The binder covers a largely hydrophobic patch, formed by two helices and the loops that follow them, on the UPF0758 protein CKR_0778 from Clostridium kluyveri. All structures and outcomes here come from a model's predictions, and none has been measured experimentally.

Target sequence: MKDNLKIMDLPKNERPRERLFRYGSEALSNSELLAVILGTGIKGENIVSLSNRIIKDNGGLNGIFNSDLEDFVSISGVGKAKAAKILAMAELSKRFKSYKDGDDYRICSPQDAAVLVMEEMRGMKQEHLKVILLNTKNMVIGIKNVFIGTLNSSIVHPREIFFYAIKKNSASIILCHNHPSGDPSPSNEDVNVTFRLKKCGELLGIQLVDHLIIGNGIFISLKEKGIL

Starting minibinder: GASNELFRNREDIREMLAEILEGFSAAQRREFERLLIARYLRRLRNPSPRLRRLARRWRAVADRDPAAAFELAVRIVEQFRAER

One target helix presents P158, R159, F162, F163, I166 and K167, and the other R196, K199, C200, E202, L203 and L204. The loops add N169, S170, G205 and I206. Residues numbered above 150 belong to the target, and the rest to the 84-residue binder. Each trial mutates the reference, meaning the best design so far, beginning with the starting sequence. Mutations come in pairs, so neither can be given sole credit or blame.

Trial 1 makes G23Y/F32Y. Loop residue G23 grazes R159, while F32 in helix 3 nestles among F162, F163, I166 and L204. The pair is expected to reduce affinity sharply. Y23 lies against R159, but Y32 loses F162 and L204, and I20 and L36 also lose hydrophobic contacts. A hydroxyl probably fits poorly in so nonpolar a spot.

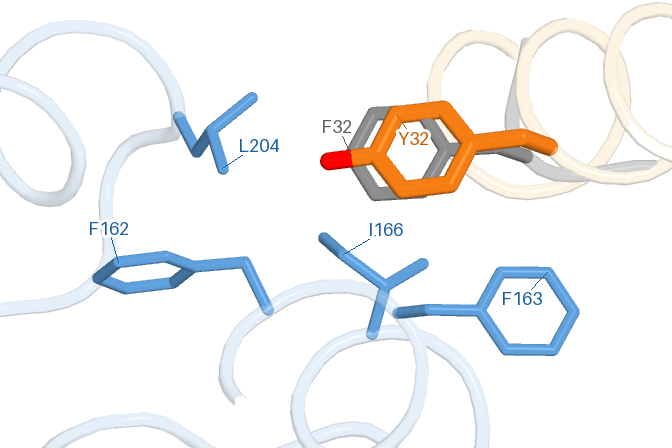
F32Y beside F162, F163, I166 and L204, with the old side chain gray, the new one orange and target residues blue. Dashes in these pictures mark polar contacts in a single prediction; the text counts only contacts that most of the models share.

Trial 2 is L17E/R39N. L17 in helix 2 just reaches L203. R39 in helix 3 rests on I166 and I206 and hydrogen-bonds to the backbone of S170 and G205. By the model, this variant is far less likely to bind. It cannot be placed reliably, so its contacts are unknown. Asparagine may be too short to replace arginine, and glutamate puts a charge beside a hydrophobic surface.

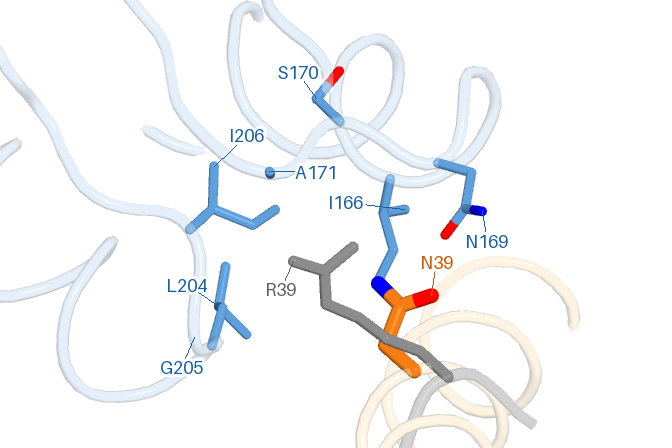
R39N near I166, S170, G205 and I206, with the variant overlaid on the earlier design's pose.

Trial 3 changes neighbors in helix 3 with L35M/L36W. L35 touches I166 and K167, and L36 touches I166 and L204. The change is expected to reduce affinity. Both new residues keep those partners and M35 adds F163, yet I13 loses L203 and E31 loses F163. The added bulk may shift how the binder sits.

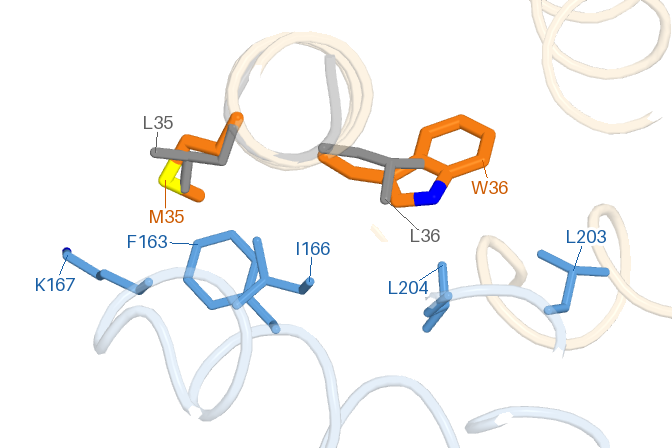
L35M/L36W with F163, I166, K167 and L204.

Trial 4 tests I13M/L35A. I13 in helix 2 leans on L203, and L35 on I166 and K167. This design is more likely to bind, by the model, and becomes the reference. M13 keeps L203, while A35 only skims the target. I20 gains P158, and Y40 settles against L204, moving its hydrogen bond from the backbone of L203 to that of L204, though R42 loses its bond to N169. A smaller residue at 35 may let the surrounding side chains seat better.

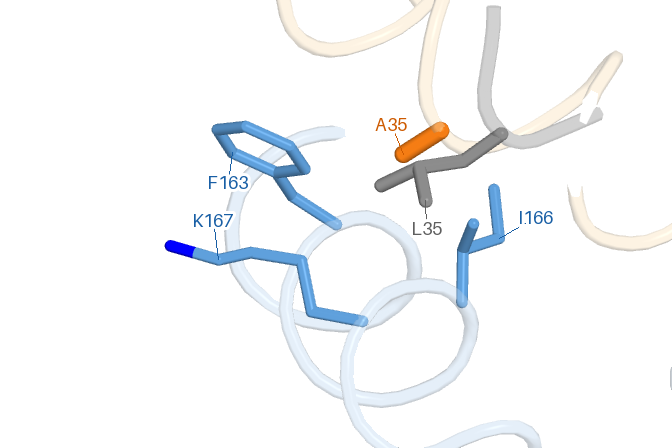
L35A next to F163, I166 and K167.

Trial 5 applies M13Y/R39V to this reference, where M13 contacts L203 and R39 spans I166, I206 and the backbone of S170 and G205. A large loss of affinity is expected. Y13 still meets L203, but V39 only brushes I166 and N169. R43 takes over the backbone hydrogen bonds, which suggests that they cannot make up for the lost nonpolar cover at position 39, although Y13 may also carry a cost.

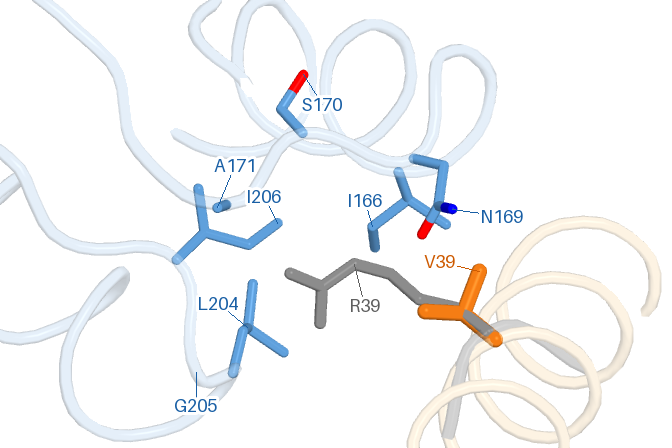
R39V near I166, N169, S170, G205 and I206.

In trial 6, F24E/F80V replaces a loop phenylalanine lying on R159 and F163 and a helix 5 phenylalanine at the fringe of L204. The model makes binding much less likely. E24 forms a salt bridge with R159 but gives up F163, and V80 has no stable contact. An exposed ion pair is probably a poor trade for aromatic packing.

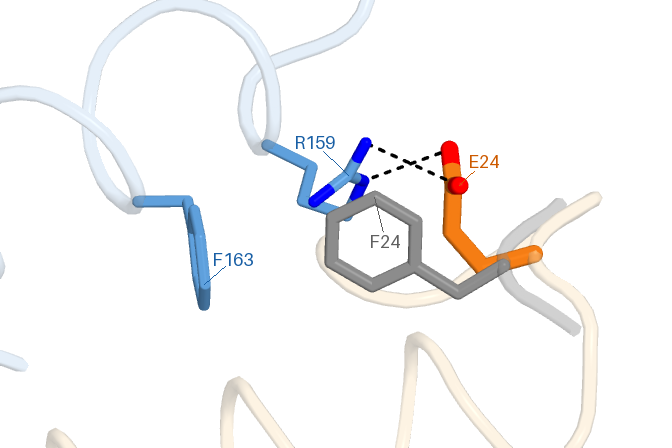
F24E with R159 and F163.

Trial 7 introduces I20W/E22S. I20 in helix 2 fits among P158, C200 and L204, and loop residue E22 has a backbone hydrogen bond with R159. Affinity is expected to fall steeply. W20 reaches R159 and F162 as well, but S22 detaches from the target and E19 loses its salt bridge with R196. Despite its wider contact, the large ring may push its neighbors out of position.

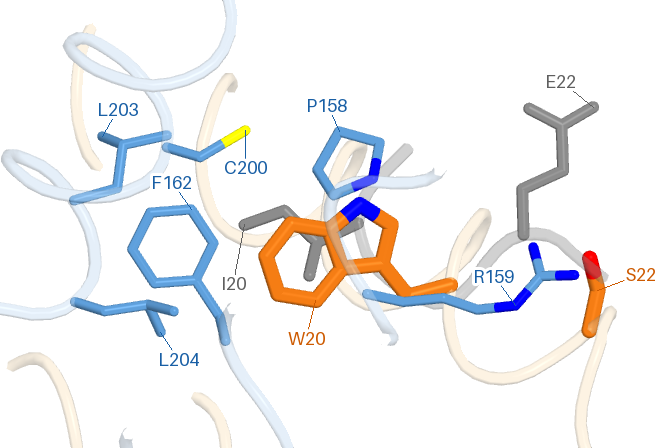
I20W/E22S with P158, R159, F162, C200 and L204.

Trial 8, L17S/E22D, alters the leucine skirting L203 and L204 and the glutamate bonded to R159. By the model, the result is far less likely to bind. D22 keeps the bond and S17 stays near L203, but I20 loses P158, R39 loses I166 and Y40 no longer rests on L204. The effect looks indirect: L17 may support the binder's own hydrophobic core, which serine would do poorly.

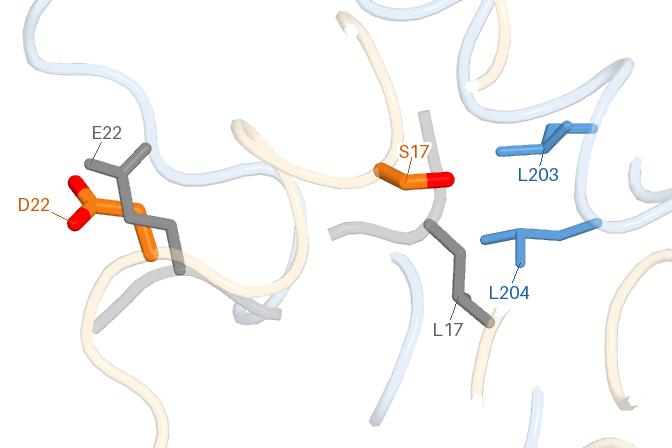
E22D/L17S, with target residues L203 and L204.

Trial 9 combines L6V/I20R. L6 in helix 1 lightly touches E202, and I20 occupies its site among P158, C200 and L204. The mutations are expected to reduce affinity greatly. The model finds no trustworthy arrangement for the complex. A plausible cause is forcing a long, charged side chain into a hydrophobic site beside the like-charged R159.

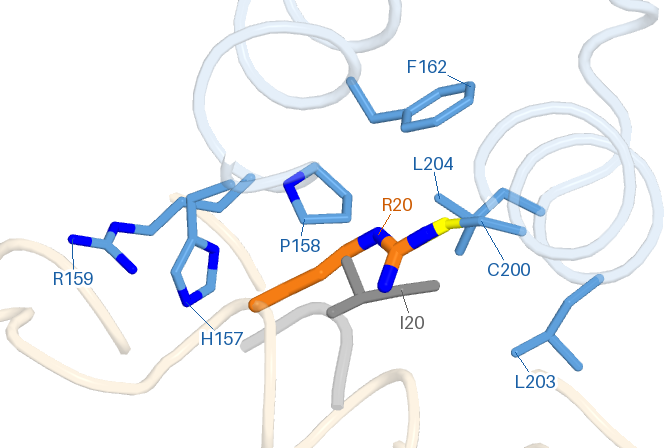
R20 from the I20R mutation, shown with P158, R159, C200 and L204.

Trial 10 makes I20T/E31L, changing the same isoleucine and a helix 3 glutamate that grazes F163. Expected affinity is essentially unchanged, and the reference stays. T20 keeps P158, loses C200 and L204, and forms a main-chain hydrogen bond with R159, while L31 remains peripheral. Threonine is compact and branched at the beta carbon like isoleucine, so shape may matter here as much as hydrophobicity.

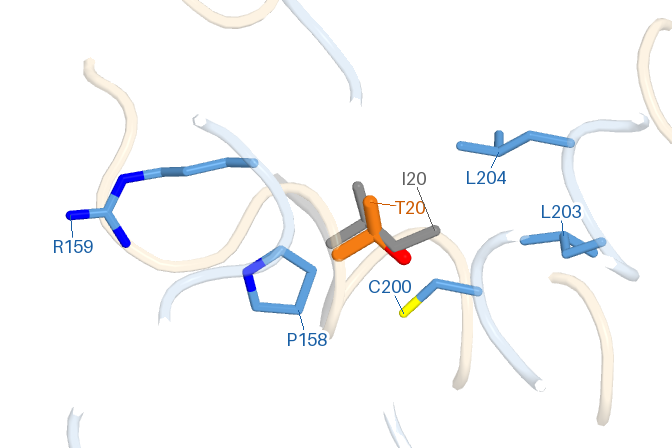
I20T with P158, R159, C200 and L204.

Trial 11 is F32Y/A35F. F32 contacts F162, F163 and I166, and A35 sits just off F163, I166 and K167. This variant is much less likely to bind, by the model. Y32 again loses F162. F35 reaches K167, but both L36 and R39 come away from I166. The hydroxyl may again be at fault, and a ring at 35 could prop helix 3 off the surface.

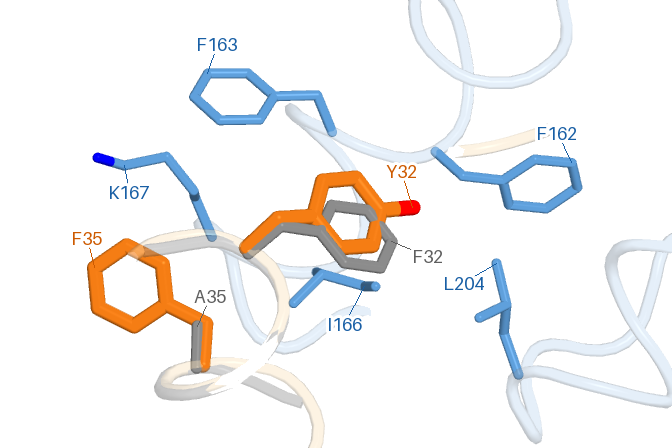
F32Y/A35F near F162, F163, I166 and K167, with the old binder overlaid on the new pose.

Trial 12 brings in M16L/R39F. M16 in helix 2 lies across K199, C200 and L203, and R39 covers I166 and I206 while bonding to the target backbone. The pair is expected to enhance affinity and is carried forward as the reference. L16 keeps the same partners. F39 rests on I166, N169 and I206, and R43 supplies a hydrogen bond to the backbone of G205. The ring probably covers the two isoleucines well enough to make arginine's bonds dispensable, and leucine may help by being less flexible than methionine.

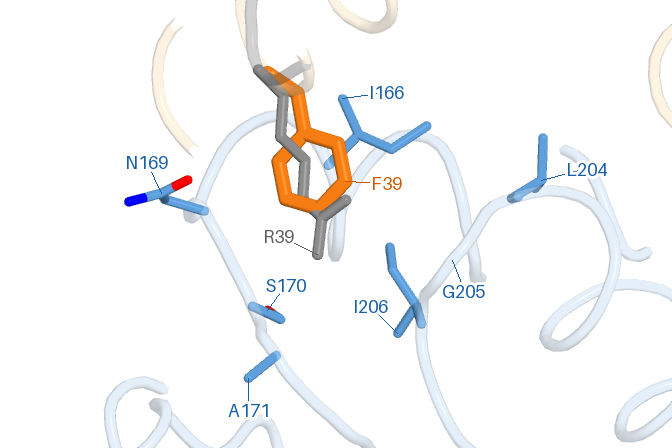
R39F with I166, N169, G205 and I206.

Trial 13 tests I20F/F32L. I20 still meets P158, C200 and L204, and F32 now touches F163 and I166. Binding becomes far less likely, by the model. F20 spreads onto R159 and F162, but L16 loses C200 and L32 retains only F163. Moving the ring from 32 to 20 seems to crowd one site and underfill the other.

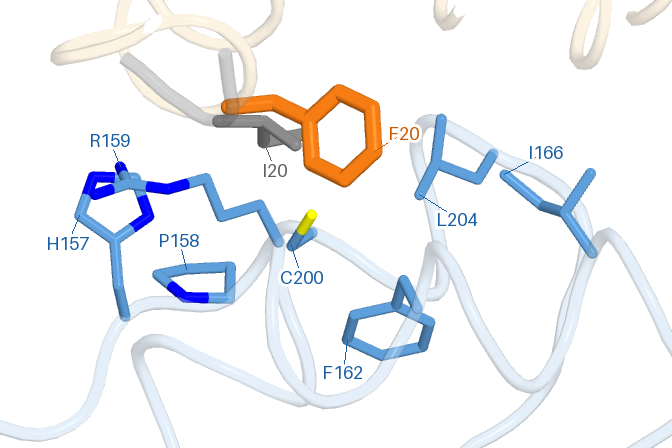
I20F among P158, R159, F162, C200 and L204.

Trial 14 uses R42S/R43T in helix 3. R42 makes glancing contact with I166 and N169, and R43 bonds to the backbone of G205. No real change in affinity is expected, so the reference is kept. S42 stays loosely near N169, and T43 has no lasting contact. These rim interactions probably contribute little, since water can replace them.

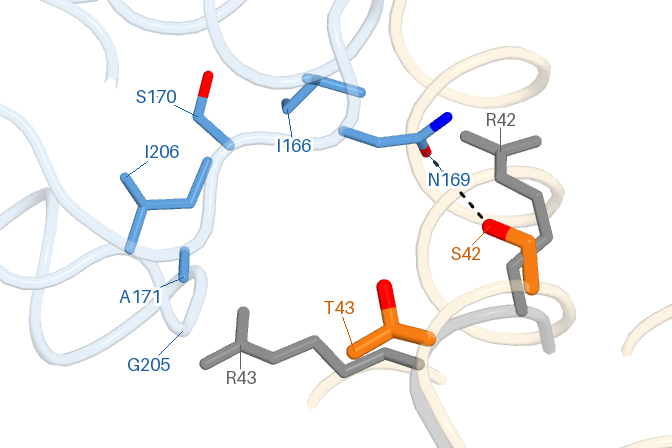
R42S/R43T near I166, N169 and G205.

Trial 15 pairs L6I/F80M. L6 rests against K199, and F80 borders L204 and G205. By the model, the variant is about as likely to bind as the reference, which stands. I6 keeps K199, M80 leaves the interface, and R84 gains a hydrogen bond to the backbone of E202. Both edge positions appear to tolerate a conservative hydrophobic swap.

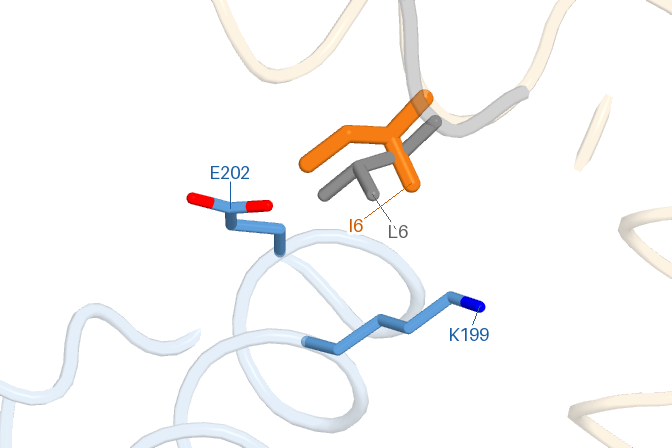
L6I beside K199 and E202.

Trial 16 makes L17F/F39Y. L17 lies at the margin of L203 and L204, and F39 covers I166, N169 and I206. Expected affinity holds roughly level, and neither mutation is adopted. F17 makes fuller contact with both target leucines. Y39 keeps the ring's contacts and adds a hydrogen bond to the backbone of S170. This hydroxyl has a partner, which may offset the cost of taking it out of water without giving a net gain.

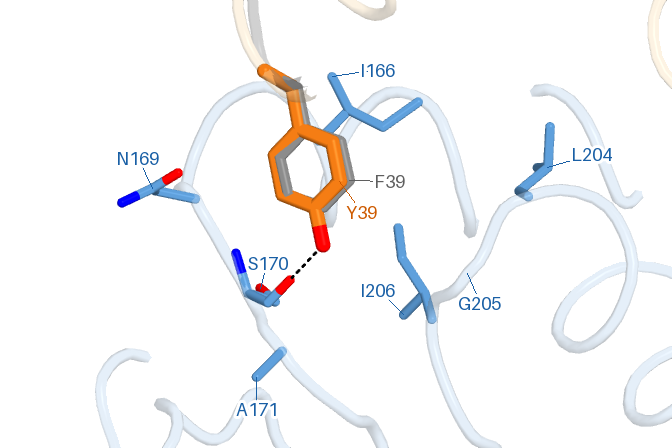
F39Y with I166, N169, S170 and I206.

Trial 17 is I20L/V77F. I20 contacts P158, C200 and L204, and V77 in helix 5 contacts L203. The model expects a heavy loss of affinity. L20 exchanges C200 for R159, and F77 extends to L204, while L6 and F7 lose their hold on K199, E202 and L203. The ring at 77 may displace the binder's N-terminal segment, and leucine's different branching may suit position 20 poorly.

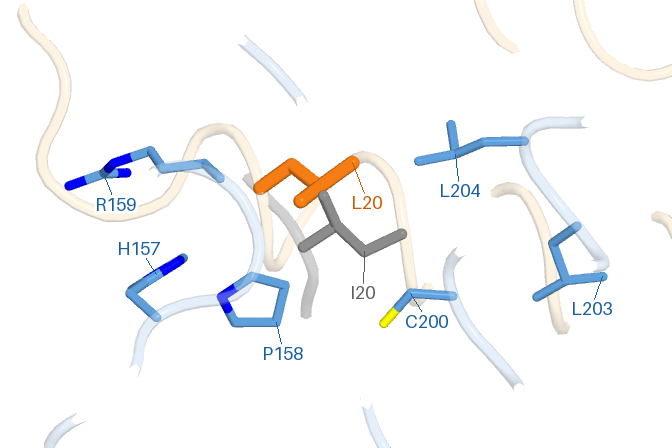
I20L with P158, R159, C200 and L204.

The best design overall is the reference from trial 12, carrying I13M/M16L/L35A/R39F. By the model, it is far more likely to bind than the starting design.

Final sequence: GASNELFRNREDMRELLAEILEGFSAAQRREFERALIAFYLRRLRNPSPRLRRLARRWRAVADRDPAAAFELAVRIVEQFRAER

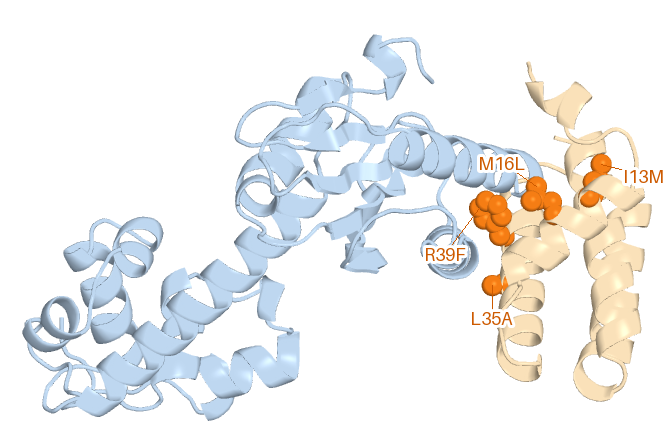
The final complex, with the target pale blue, the binder pale orange and side chains that differ from the start as orange spheres.

The predictions favor close-fitting hydrophobic cover over both target helices. Around C200, L203 and L204, that comes from binder F7, M13, L16, I20, L36, Y40 and V77. Position 20 appears to need a compact, beta-branched residue, and nearby 17 a sizeable nonpolar one. Around F163 and I166, the predictions favor phenylalanine at 24 and 32, a small residue at 35, and phenylalanine or tyrosine at 39 to reach I206.

Polar contacts line the edge: binder E19 with R196, E22 with R159, and R81 and R84 with E202. E22 is best retained, since both variants replacing it fare poorly, whereas R42 and R43 appear replaceable. The predictions disfavor charge at 17, 20 or 24, tyrosine at 32, short side chains at 39, and extra bulk at 20, 35, 36 or 77, though each of these is inferred from paired mutations.